Scientist: How does a binder grip a helical surface where an acid and an arginine sit beside greasy leucine and methionine side chains? That is the problem posed by this MoaD/ThiS family protein from Ignisphaera aggregans.

Target sequence: MSSYRVSIIVKLTFLGHLKDIIGVKFLDIQISSKVKLGEFLRLALGMYPSLNRLLNNEGHITGEEVLVLINGIDINVFEDPYSELYIENSDEITFIPITHGGLTLLLG

Starting nanobody, numbered sequentially like the target: EVQLVESGGGLVQAGGSLRLSCVASGITLSGDLLAWYRQPPGNERDWVATIDGDIIQYADSVKGRFTVSRDNAKNTLYLQMNSLEPEDTATYYCWDVDYNIWGQGTLVTVSS

Modelled complex:
Amino acid sequence: MSSYRVSIIVKLTFLGHLKDIIGVKFLDIQISSKVKLGEFLRLALGMYPSLNRLLNNEGHITGEEVLVLINGIDINVFEDPYSELYIENSDEITFIPITHGGLTLLLG
Amino acid sequence: EVQLVESGGGLVQAGGSLRLSCVASGITLSGDLLAWYRQPPGNERDWVATIDGDIIQYADSVKGRFTVSRDNAKNTLYLQMNSLEPEDTATYYCWDVDYNIWGQGTLVTVSS
Repeated sequence: MSSYRVSIIVKLTFLGHLKDIIGVKFLDIQISSKVKLGEFLRLALGMYPSLNRLLNNEGHITGEEVLVLINGIDINVFEDPYSELYIENSDEITFIPITHGGLTLLLG
Repeated sequence: EVQLVESGGGLVQAGGSLRLSCVASGITLSGDLLAWYRQPPGNERDWVATIDGDIIQYADSVKGRFTVSRDNAKNTLYLQMNSLEPEDTATYYCWDVDYNIWGQGTLVTVSS
């Protein structure tokens, strides 16, 4: 059993109405290998089906209504964040809804 | 028509083994993100395992006892279940995450 030790635990946090869409405010996702952000979120889709409300099949956020922060840093500061960023143990990923003009739009 | 059909469930004594199959028609499983889930009687569906290419993740409750594999020639996903415990009693479902298609489930009952 210990030979399959998990090396990476990542906390996902869903702010605002996103926690109601996902059904929880926090998720701890445990993976056995270092992967890029895109692959990490794709694996998470298989572990928590409600994530398909925010992510497409490649694990990418759809639409412009959600910010994704990793350890407090907006991933959009990177040119290709899903392919450039590696997920490390103890990383925190925060999903923050963005509302323009007081209107919240559904992802899709 | 696109379908996933699970089979291989049944009654088995604690400590025994079963192999579940999930056969796809209308789609090709190769390259897809796939998962096994289970629903114990009277409970919600629980994640069991996920496979994406060579990357396989298992729920802690099944690590070391369950093994996922795929046979692309038969368009089939497998779940080998060893050292079964009464707590493994559930209806087991396969899920093609990319197409968002679930199978109908196959019942596994583990008696003490």

Colleague: All the structures and outcomes here are computed, with no laboratory measurement behind them. Each round edits the nanobody and is compared with the current lead.

Scientist: Should I expect I56→K, in CDR2, to boost binding?

Colleague: No, expect a decline. Either side chain only grazes target S32. Binder T50 loses its hydrogen bond to the target's G46 backbone, though the contacts don't show why.

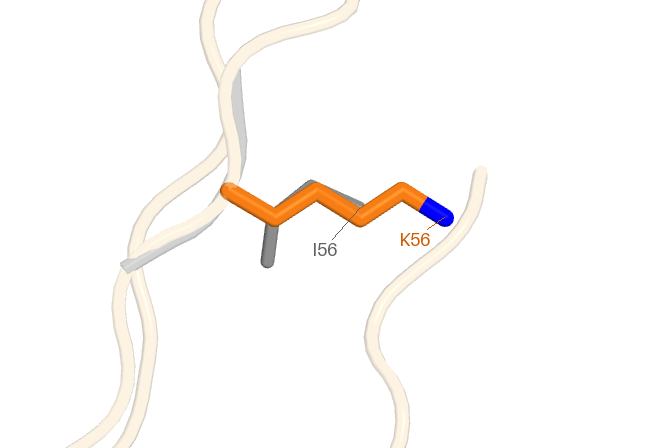
I56→K, with no target residue near enough to draw; close-ups show old side chains gray, new ones orange and target residues blue. Here and below, any dashes link polar atoms that lie close in one sampled model; some don't hold up in repeat predictions, and the text doesn't count them.

Scientist: How would you categorise L33→T in CDR1 with N100→D in CDR3?

Colleague: Strongly affinity-reducing, by prediction. L33 originally rests against target R42, while N100 skims target N52. The variant finds no reliable placement, and neither edit can be blamed individually.

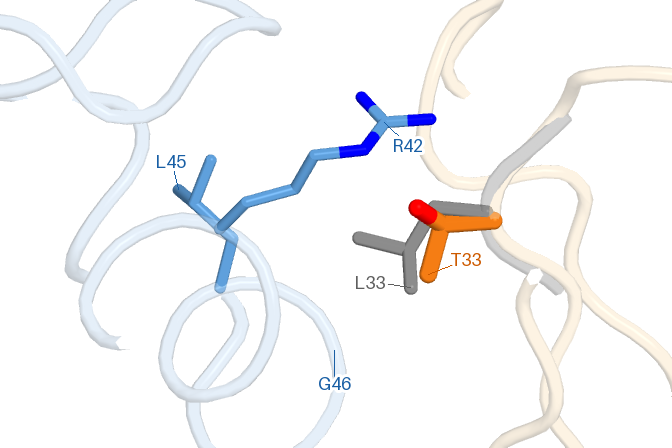
L33→T overlaid on the lead's pose, near target R42, L45 and G46.

Scientist: With D98→W in CDR3, is binding tightened or loosened?

Colleague: Greatly loosened, by the look of it. D98 forms a salt bridge with target R42 and a backbone hydrogen bond to target N57. Tryptophan is bulky and uncharged, which probably explains why no convincing complex emerges.

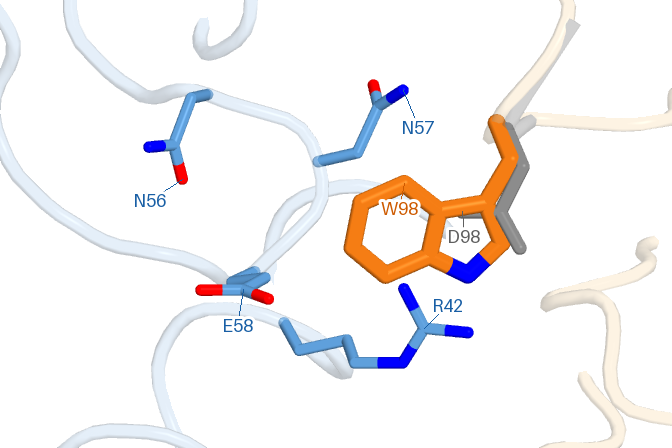
D98→W overlaid on the lead's pose, near target R42 and N57.

Scientist: Are G31→R in CDR1 plus I55→F and Q57→Y in CDR2 a good idea?

Colleague: Predicted binding drops sharply, and the pose becomes uncertain. G31 lies near target R42, and I55 against target E39 and L43. Binder Q57 touches target I31 and M47 and hydrogen-bonds to target S32. Crowding or repulsion between arginines could be responsible.

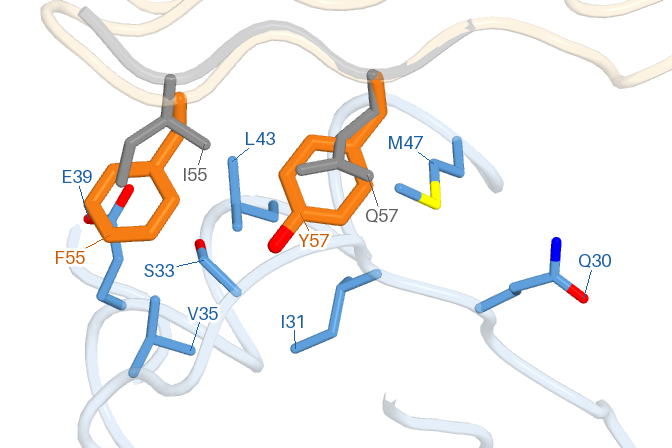
Q57→Y and I55→F overlaid on the lead's pose, near target I31, E39, L43 and M47.

Scientist: Sort L33→T with I55→L: stronger binder, weaker, or no change?

Colleague: A much weaker predicted binder, with no dependable pose. These modest edits alter the side chains covering target R42, E39 and L43, but the contacts don't explain so large an effect.

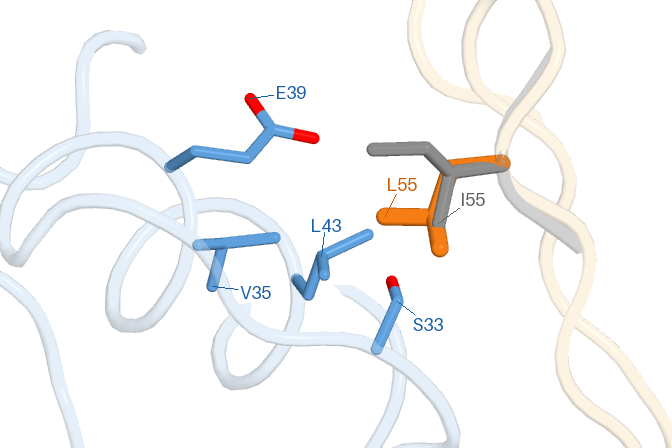
I55→L overlaid on the lead's pose, near target V35, E39 and L43.

Scientist: Should I expect a boost from D32→N in CDR1 and D52→L in CDR2?

Colleague: No, expect a steep decline. Binder D32 brushes target R42, while D52 salt-bridges it but also sits near the like-charged target E39. Removing both acids may weaken attraction to the arginine, and the docking becomes unreliable.

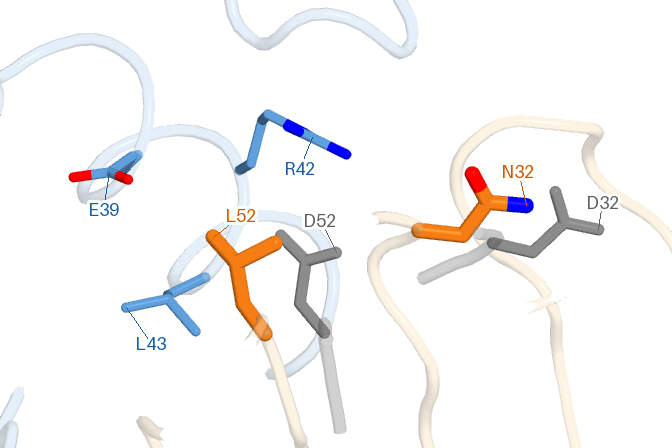
D52→L and D32→N, with target E39, R42 and L43.

Scientist: Which category fits L33→R with D98→Y?

Colleague: Heavily affinity-reducing in the prediction, which settles on no pose. Target R42 loses its salt bridge to D98, and its leucine neighbour becomes another positive charge. Both changes plausibly hurt.

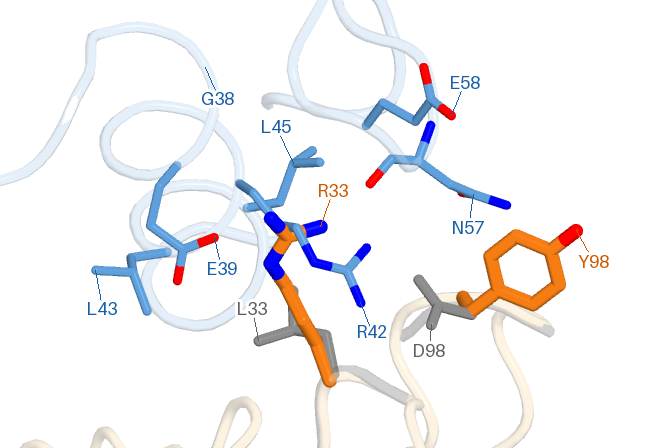
L33→R and D98→Y overlaid on the lead's pose, near target E39, R42 and N57.

Scientist: Do L33→Y, T50→Y in CDR2 and I55→K tighten or loosen binding?

Colleague: They appear to loosen it considerably, leaving no trustworthy arrangement. Large rings replace the side chains touching target R42 and G46, and a charge replaces the isoleucine on target L43. There may simply be too little room.

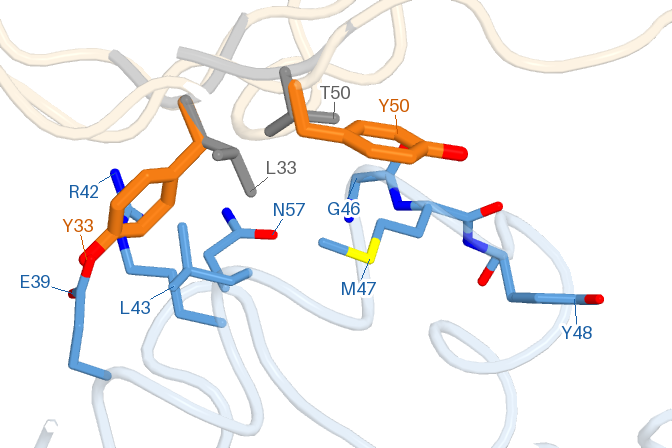
L33→Y and T50→Y overlaid on the lead's pose, near target R42, L43 and G46.

Scientist: Good idea or bad: D32→N, L33→V and D52→L?

Colleague: Predicted binding drops. N32 and V33 keep their predecessors' contacts with target R42, while L52 trades the salt bridge for packing on target E39 and L43. Binder Q57 loses its bond to the target's S32 backbone. Still, adding valine restores a pose that the other two edits lacked.

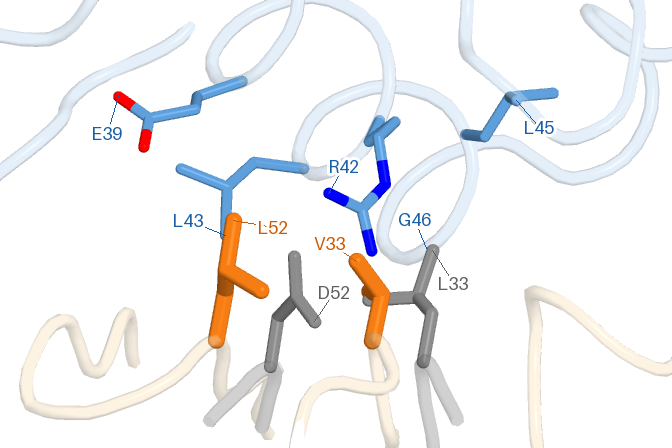
D52→L and L33→V, with target E39, R42 and L43.

Scientist: Where would you sort D52→L, I55→L and I56→K?

Colleague: Under far weaker, as modelled. The salt bridge from D52 to target R42 goes, and the side chains beside target L43 and S32 change too. With no credible pose, the cause stays unclear. The starting design remains the current lead.

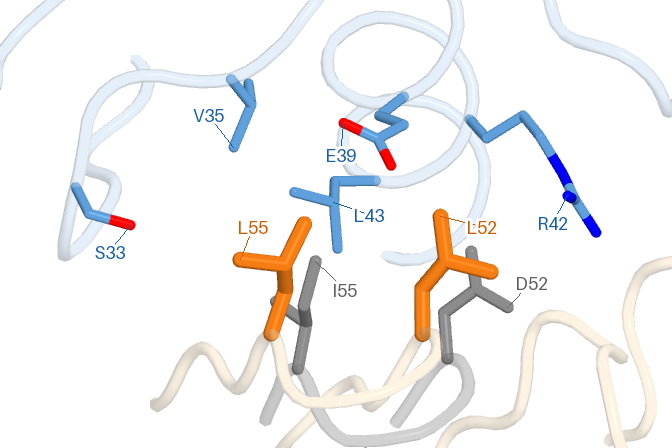
D52→L and I55→L, with target V35, E39, R42 and L43.

Scientist: Should I expect D52→L, I56→K and Q57→E to boost binding?

Colleague: Yes, a boost is likely, and all three carry forward. L52 packs against target E39, R42 and L43, perhaps relieving repulsion between acids. K56 still grazes target S32, and E57 preserves glutamine's packing and hydrogen bonds. Since D52→L and I56→K also appear in losing designs, Q57→E may matter, but it isn't tested alone.

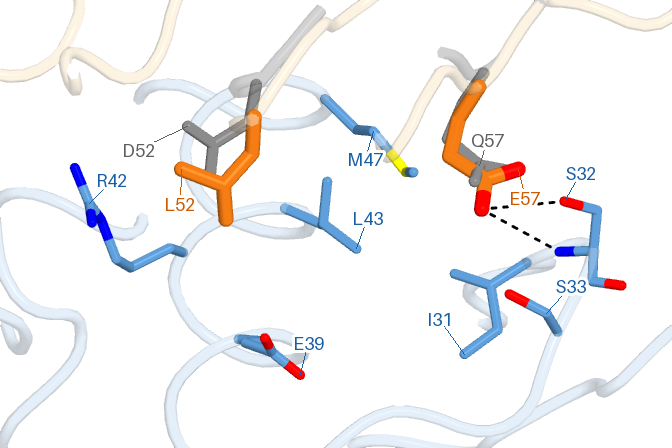
Q57→E and D52→L, with target I31, S32, E39, R42, L43 and M47.

Scientist: How would you categorise E57→K?

Colleague: Severely affinity-reducing, the prediction says, with no stable placement. Glutamate, like glutamine, can accept hydrogen bonds from target S32 while lying against target I31 and M47. Lysine's side chain only donates them, which may be the trouble.

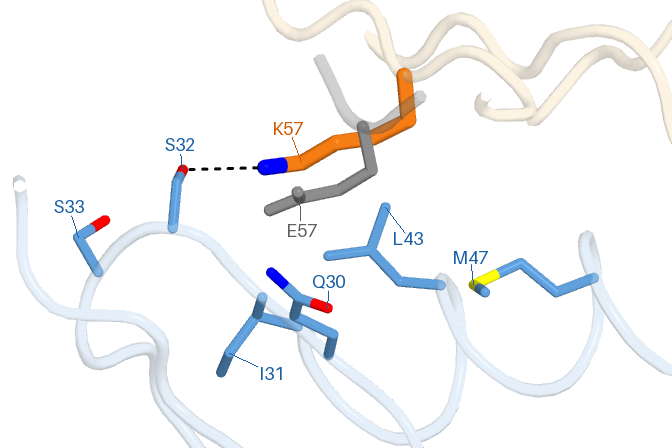
E57→K, with target I31, S32 and M47.

Scientist: With N100→D alone, is binding tightened or loosened?

Colleague: Tightened, by the look of it, so it joins the current lead. N100 has no consistent contact in this background, and D100 only brushes target N52. That hardly explains the gain.

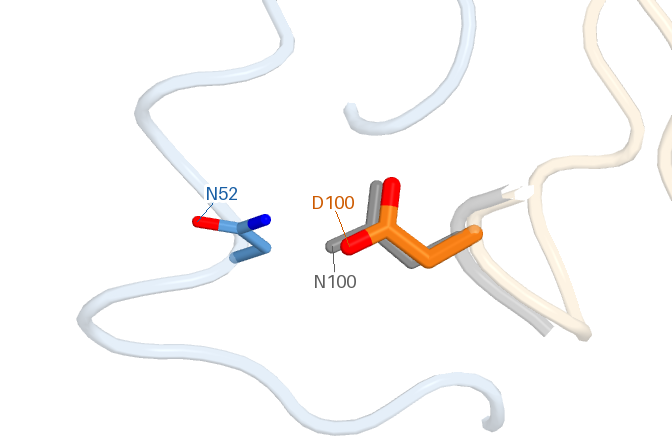
N100→D, with target N52.

Scientist: Are I55→F, D98→R and D100→E a good idea together?

Colleague: Modelled binding falls steeply. F55 extends its packing from target L43 to V35 and E39, and E100 hydrogen-bonds to target N52. But R98 loses the salt bridge to target R42 and scarcely reaches target N57. That charge reversal probably outweighs the added contacts.

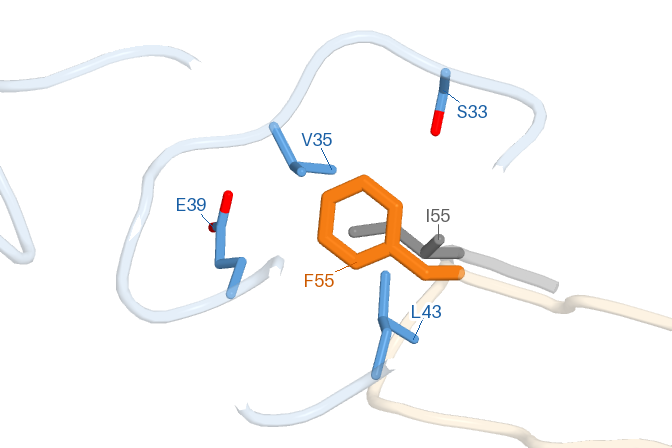
I55→F, with target V35, E39 and L43.

Scientist: Sort L33→T with I55→L on the current lead: stronger, weaker, or no change?

Colleague: A stronger predicted binder, and both edits stay. T33 swaps packing on target R42 and L43 for a hydrogen bond to R42, which binder G31's backbone now bonds too. L55 covers target V35 and E39 as well as L43. This same pair fares very badly on the starting design, so its value evidently depends on the intervening edits.

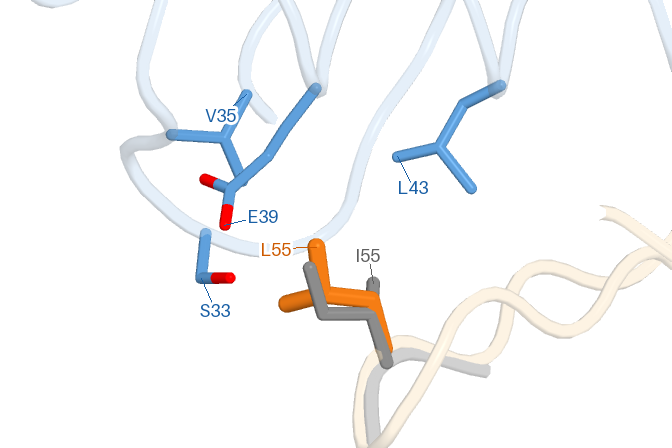
I55→L, with target V35, E39 and L43.

Scientist: Should I expect a boost from T33→S and L55→V?

Colleague: No, expect a large decline. S33 loses the hydrogen bond to target R42, V55 no longer reaches target E39, and binder T50 and E57 slip off target L43. Each side chain is one carbon smaller, probably loosening the fit.

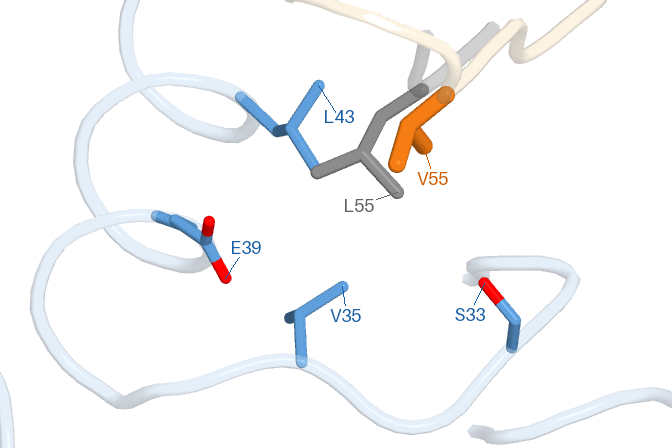
L55→V, with target V35, E39 and L43.

Scientist: Which design comes out best overall?

Colleague: The one carrying L33→T, D52→L, I55→L, I56→K, Q57→E and N100→D. It is predicted to bind far better than the start, with a confidently modelled interface.

Final sequence: EVQLVESGGGLVQAGGSLRLSCVASGITLSGDTLAWYRQPPGNERDWVATILGDLKEYADSVKGRFTVSRDNAKNTLYLQMNSLEPEDTATYYCWDVDYDIWGQGTLVTVSS

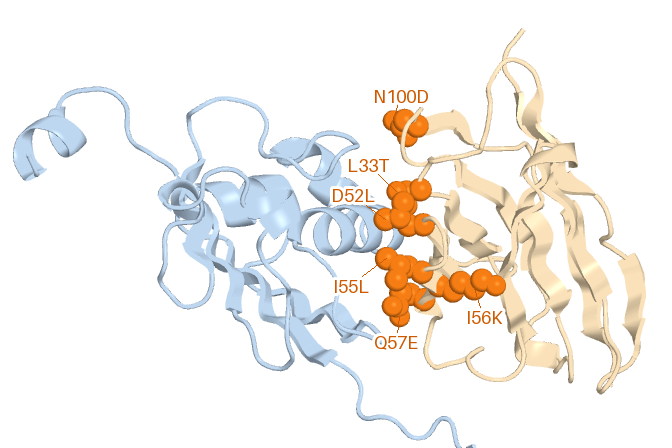
The whole final complex, with the target pale blue, the binder pale orange and changed side chains as orange spheres.

Scientist: So what does this target want from a binder?

Colleague: The predictions favor surrounding target R42 with polar partners: a salt bridge from binder D98 and hydrogen bonds from T33 and the G31 backbone. Beside it, they favor leucines at binder positions 52 and 55, covering target L43 and the side of E39. Binder position 57 suits a hydrogen-bond acceptor for target S32, with glutamate in the best design. Aspartate at 100 helps for unclear reasons.

Binder Y37, W47 and W95, never varied, supply aromatic contacts across target G46, M47 and P49, with Y37 also hydrogen-bonding to the backbone there.

The predictions argue against replacing D98, putting lysine at 57, or shrinking 33 and 55 together. Designs with bulky additions near target R42 also fare poorly. Judge edits in context, because the threonine and leucines favored here pay off only in certain combinations.